The target was a thioesterase from Paracoccaceae.

Target sequence: MDLWRELNNGRTLSIYDMGRLPMARRSGLLAILKRKGWGLTIAGSSVRYRKRIRVFDKIEMRSRALCAEARFMYLEQSMWVKGTCAGHALYRTAVTNADGLVPIENLRAELNPNTPLPPIPEWVAAWITAEDLRPWPPMQDTP

Starting binder sequence: DEDVEEYVESLIPKYPDLSEEQKEVIREVMRVALLRALREAEANRGSPPDGEVTDRFDLKEIIEEVERRRRQ

All structures were computed, and every change in binding reflects a model's assessment of the predicted interface rather than a measurement.

For binding to the target, S10R was predicted to be neutral. S10, in the binder's first helix, had no persistent contact with the target, whereas the longer arginine reached the backbone of target L40 and formed a hydrogen bond. Such a bond may do little more than replace one with water. The starting design remained the parent.

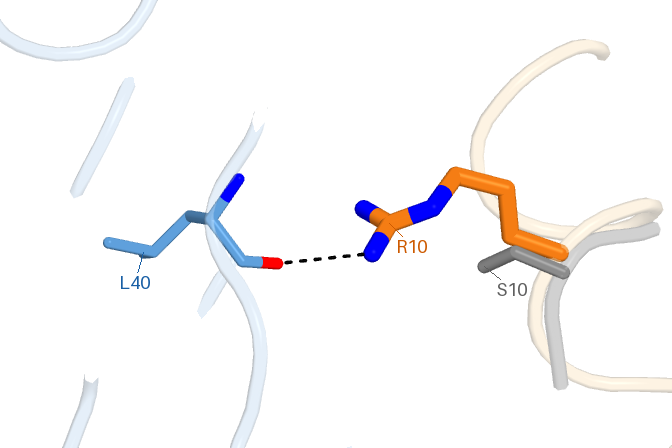
S10R near target L40, with the old side chain in gray, the new one in orange and target residues in blue. These views use one predicted model apiece and draw its polar contacts as dashes; a bond that most other predictions lack is treated as absent in the text.

The L11F mutant probably bound the target about as well as the parent, according to the model. Leucine and phenylalanine both rested against target D17 from the first helix, so the larger ring found no new partner. Elsewhere, binder R45 gained a backbone hydrogen bond to target R26, while binder F57 and I63 lost contact with target G19 and L7, respectively. The substitution was not retained.

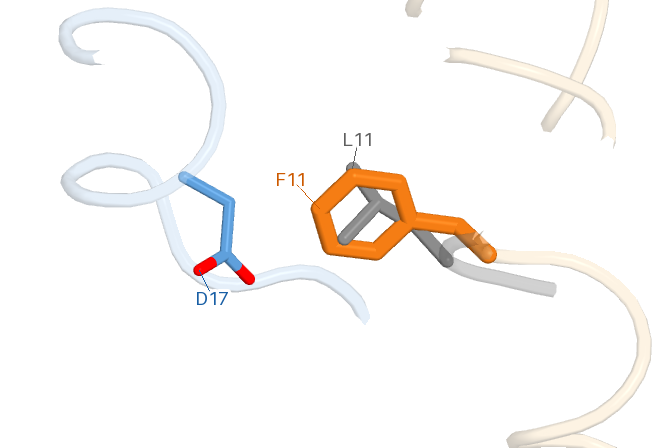
L11F beside target D17.

A33V, L34E and K60H were assessed together, and predicted binding was far weaker than that of the parent. In the second helix, A33 had only grazed target M18, and valine lay against target P22 instead. L34 had covered target M18 and L21, but glutamate left both to form a salt bridge with target R25. In the third helix, histidine preserved the contact of K60 with target F56, although its hydrogen bond went to the backbone of that residue rather than target V55. Replacing a leucine on a hydrophobic patch with a charged residue was a plausible cause of the loss, but no mutant isolated it. All three substitutions were discarded.

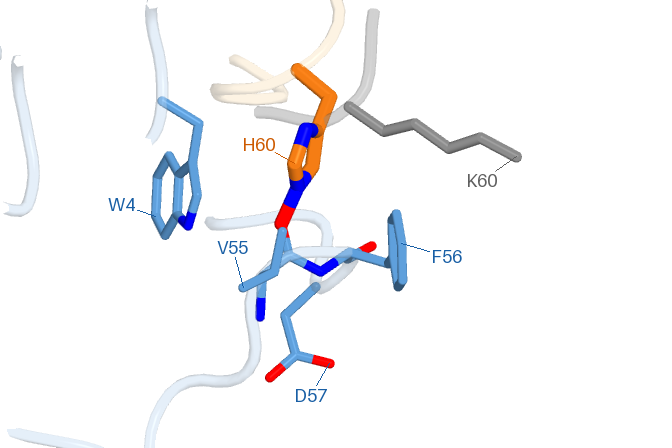
K60H with target W4, V55, F56 and D57.

Given R56H, the model expected improved binding. This position lies in the binder strand that pairs with a target strand. Arginine had formed a salt bridge with target E60, and histidine simply lay against the same residue, while binder I63 lost contact with target L7. These contacts did not explain the gain, although they suggested that the salt bridge was dispensable. The mutant became the parent.

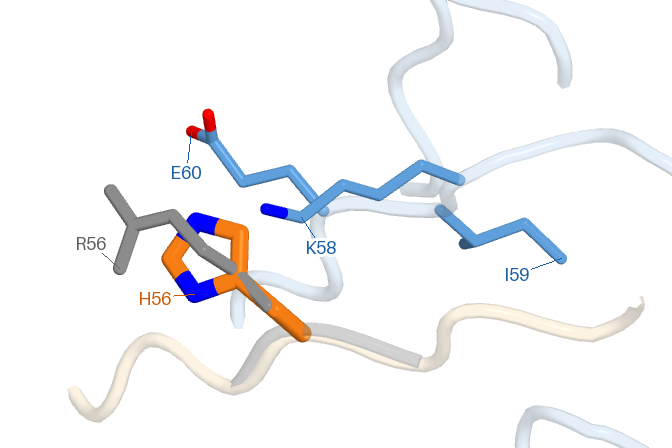
R56H with target K58, I59 and E60.

The combination of V4I, P48E and F57N was computed to be neutral for binding. Position 4, in the first helix, stayed at the margin of target L21. In the loop before the binder strand, glutamate turned a glancing contact of P48 with target R26 into a salt bridge. In the strand, asparagine kept the backbone hydrogen bond to target I59 but gave up the contacts of the F57 ring with target M18, G19 and M61. A gain in charge pairing may have offset a loss of hydrophobic burial, or neither may have mattered much. The parent was kept.

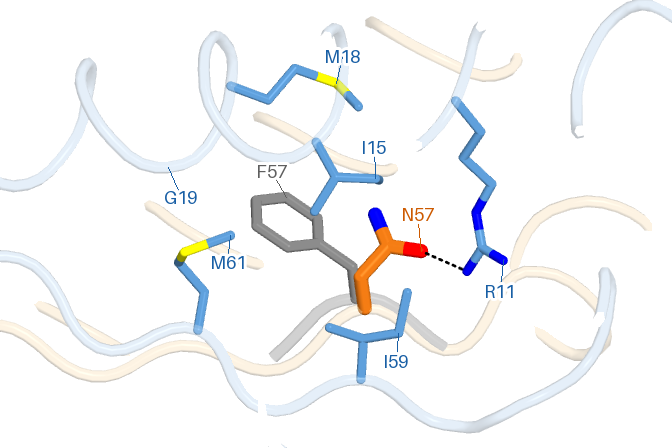
F57N with target I15, M18, G19, I59 and M61.

The Q22E mutant was modelled as binding about equally well. Q22, in the second helix, made only marginal contact with target E6 in the parent, and glutamate had no stable partner. With so little contact to lose, the position apparently tolerated a negative charge even near an acidic target residue. Q22 was retained.

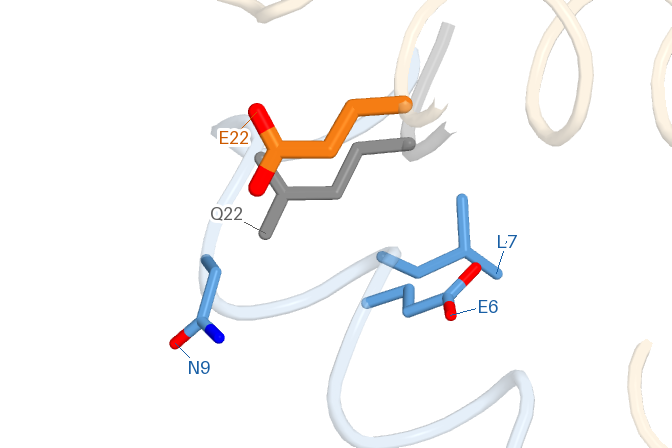
Q22E near target E6, L7 and N9.

When E52Y was assessed, predicted binding was on par with that of the parent. E52, in the loop entering the binder strand, had skirted target R62, S63 and R64. Tyrosine lay along both arginines and hydrogen-bonded to target R62. Aromatic rings often sit well against arginine, but here the added contact may only have made up for removing a negative charge from a basic surface. The substitution was not carried forward.

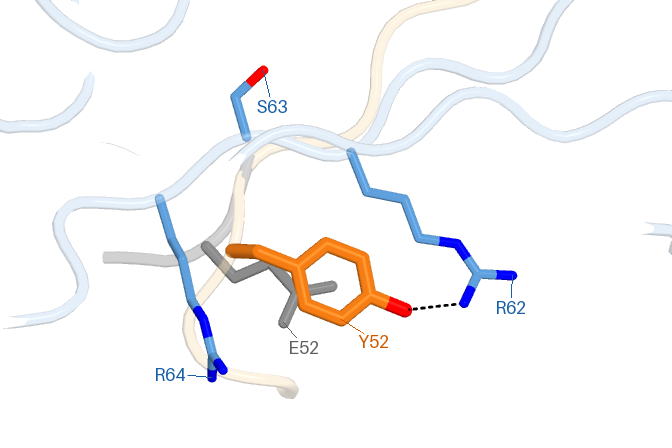
E52Y with target R62, S63 and R64.

With N44Q, the model expected binding to be unaltered. Both amides, late in the second helix, made only slight contact with target R26. An extra methylene group thus changed neither the chemistry nor the partner, and the parent stood.

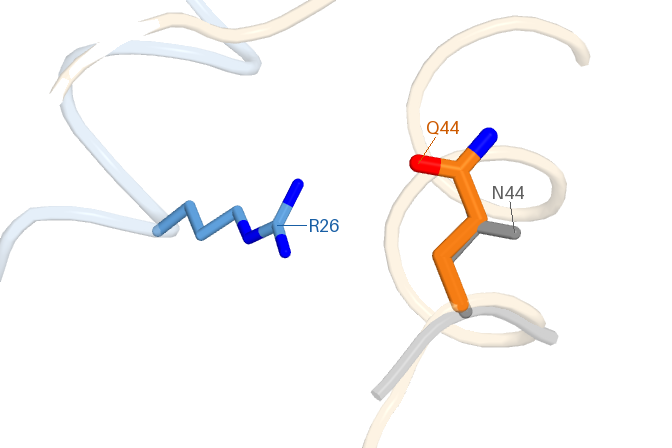
N44Q near target R26.

Together, Y7V, L11Y and E52P were predicted to be strongly detrimental. In the first helix, Y7 had contacted target D17 and L21 and hydrogen-bonded to the backbone of the former, whereas valine reached only target L21. Tyrosine at position 11 kept the contact with target D17 and added target L21. Proline at position 52 lost the faint contacts with target R62, S63 and R64. New salt bridges, from binder E6 to target K34 and from binder D17 to target R11, did not rescue the mutant. A short, β-branched valine in a helix or a rigid proline just before the strand could have been responsible, but the effects could not be separated. None was kept.

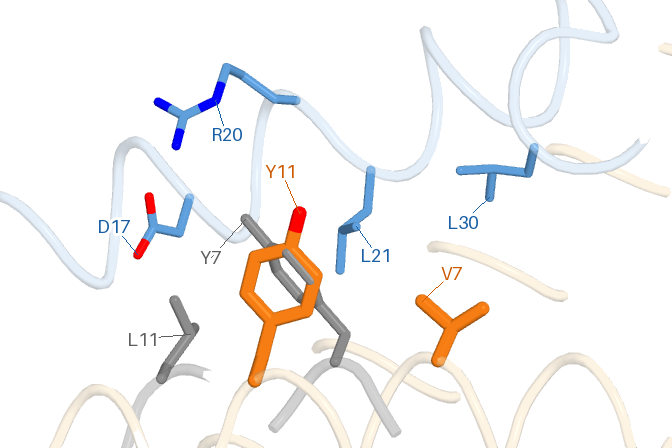
Y7V and L11Y with target D17, R20, L21 and L30.

The D55V mutant probably bound the target better, by the model's estimate. D55, in the binder strand, had sat against target P22 while its backbone paired with target M61. Valine preserved the pairing, although the contact with target P22 was absent from this structure. Elsewhere, binder N44 and R45 engaged target R26 and binder L38 reached target L21, while binder L59 lost target I59. Because valine favors strands and removes a charge from beside nonpolar target residues, the gain may have come from a better-suited strand rather than from new side-chain contacts. D55V joined R56H in the parent.

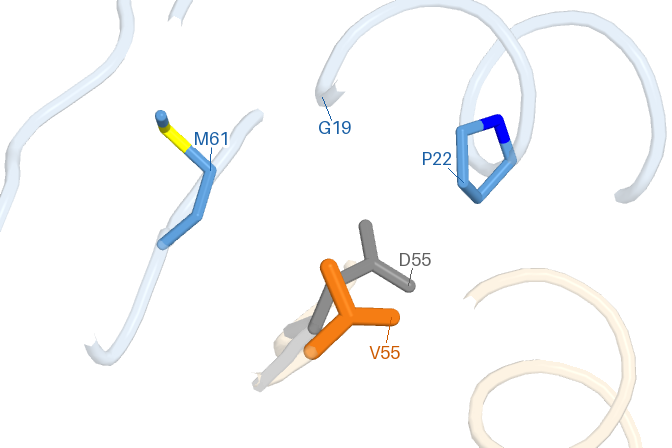
D55V with target G19, P22 and M61.

Y7L, P48D and L59F were assessed as a set, and computed binding was stronger than that of the parent. Leucine at position 7 still lay against target D17 and L21, so the tyrosine's hydrogen bond appeared unnecessary. P48 had no lasting contact in this parent, whereas aspartate formed a salt bridge with target R26. In the third helix, L59 had touched only target W4, but phenylalanine settled among target L7, I15, M18 and I59. Binder L11 also gained contacts with target S14 and M18. Filling a hydrophobic pocket with the ring was an attractive explanation, particularly as a similar salt bridge from position 48 had appeared in an earlier neutral mutant, but no substitution could be credited alone. All three were carried forward.

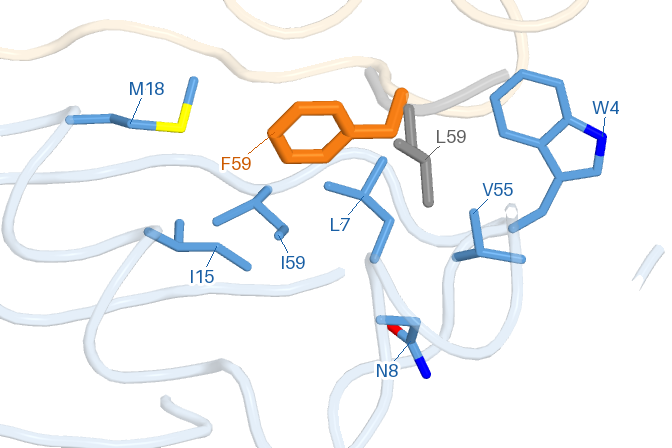
L59F with target W4, L7, I15, M18 and I59.

Given E52K, the model anticipated no change in binding. The loop residue kept its backbone hydrogen bond to target R26, and lysine additionally lay against target R64. The tolerance of a charge reversal, like that of tyrosine earlier, suggested that the side chain here contributed little. The parent was unchanged.

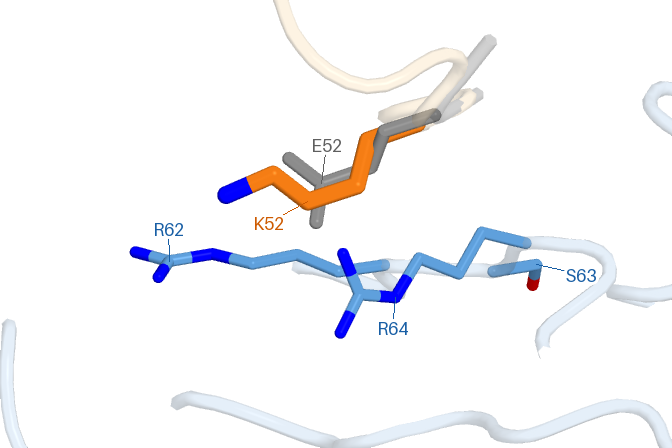
E52K with target R62, S63 and R64.

E67L was predicted to be neutral for binding to the target. E67, in the third helix, had both contacted and hydrogen-bonded to target W4, which leucine only brushed. Binder V25 and V29 also lost contact with that tryptophan. The lack of a penalty suggested that these contacts carried little of the interface. The substitution was not adopted.

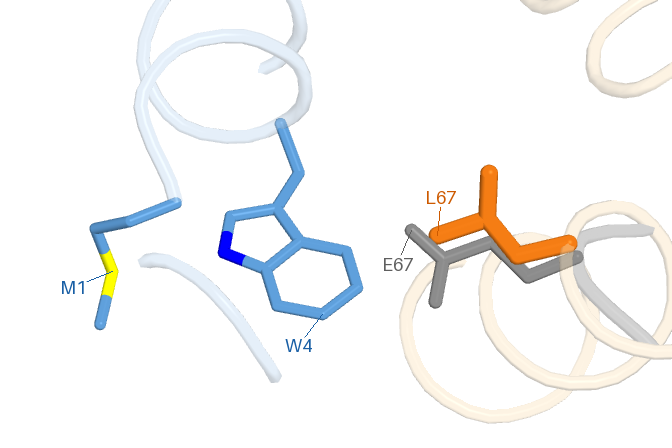
E67L near target M1 and W4.

In the model, the V53I mutant probably bound about as well as the parent. Isoleucine preserved the strand's backbone hydrogen bond to target S63 and the contacts with target M23 and R26, but not that with target P22. Binder F59 also lost contact with target M18. Both residues are hydrophobic and β-branched, which likely made them interchangeable here. Valine was kept.

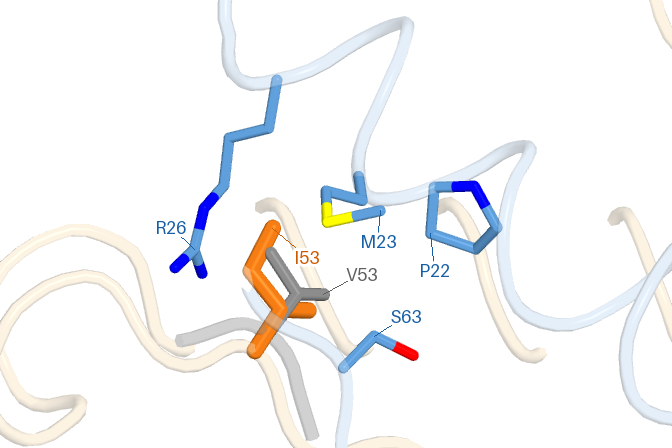
V53I with target P22, M23, R26 and S63.

For the mutant combining K14L, D48E and H56R, predicted binding matched that of the parent. K14, in the first helix, had formed a salt bridge with target D17 and a backbone hydrogen bond to target R11, and leucine lost both, merely grazing target S14. Glutamate at position 48 maintained the salt bridge with target R26. Arginine at position 56 regained its salt bridge with target E60, where histidine had hydrogen-bonded to that residue and touched target K58. Reversing R56H therefore carried no evident cost in this setting, either because the other substitutions compensated or because the advantage of histidine depended on context. The set was not retained.

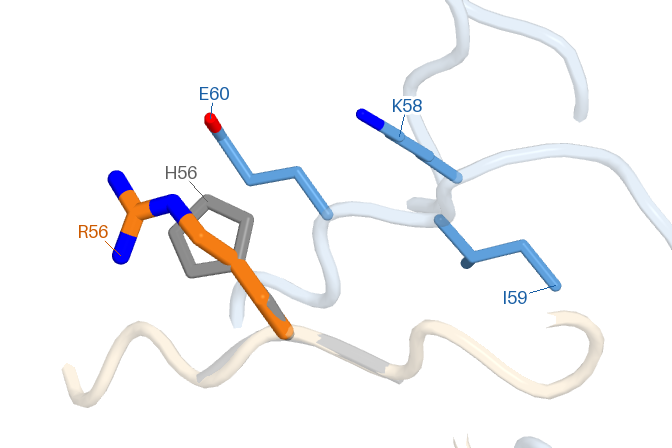
H56R with target K58, I59 and E60.

With L38N, the model expected binding to stay the same. L38, in the second helix, had spanned target L21, P22 and R25, whereas asparagine touched only target R25. The contacts did not explain why losing this nonpolar coverage went unpenalized. The parent was kept.

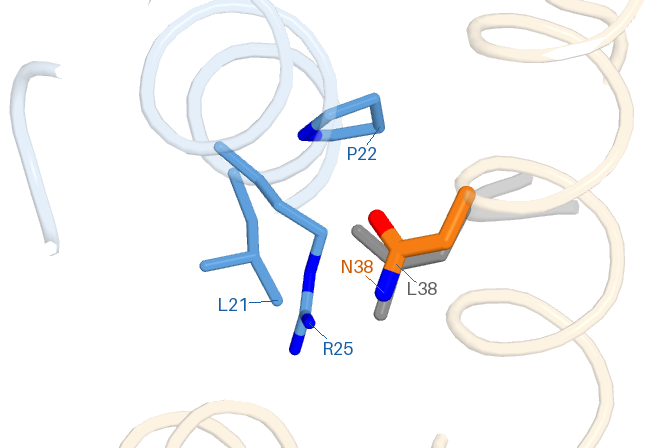
L38N with target L21, P22 and R25.

The best design carried Y7L, P48D, D55V, R56H and L59F. It was predicted to bind far better than the starting design, with a confidently modelled interface.

Final binder sequence: DEDVEELVESLIPKYPDLSEEQKEVIREVMRVALLRALREAEANRGSDPDGEVTVHFDFKEIIEEVERRRRQ

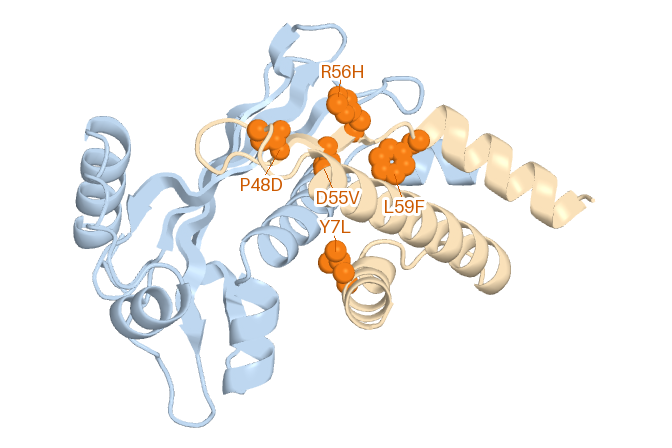
The final complex, with the target in pale blue, the binder in pale orange and side chains that differ from the start as orange spheres.

Overall, the predictions favored a binder that paired a strand with the target and covered the neighboring hydrophobic surface. Binder positions 53, 55 and 57 supplied backbone hydrogen bonds to target S63, M61 and I59. Valine or isoleucine suited position 53, valine was preferred to aspartate at 55, and histidine was preferred to arginine at 56, at least as a single substitution. Hydrophobic coverage of target L7, I15, M18, L21 and I59 came from binder residues including L7, L11, L34, F57 and F59, although the value of L7 and F59 was seen only in combination and F57 was replaced in one neutral mutant. Acidic binder residues at positions 1, 3 and 48 complemented target R25, K34 and R26, but extra peripheral polar contacts did not reliably help, and positions 10, 22, 38, 44 and 67 each tolerated the substitution tried. The predictions most clearly disfavored A33V with L34E and K60H, and Y7V with L11Y and E52P. By inference, they argued against a charge at binder position 34, a short β-branched residue at 7 and a proline just before the strand.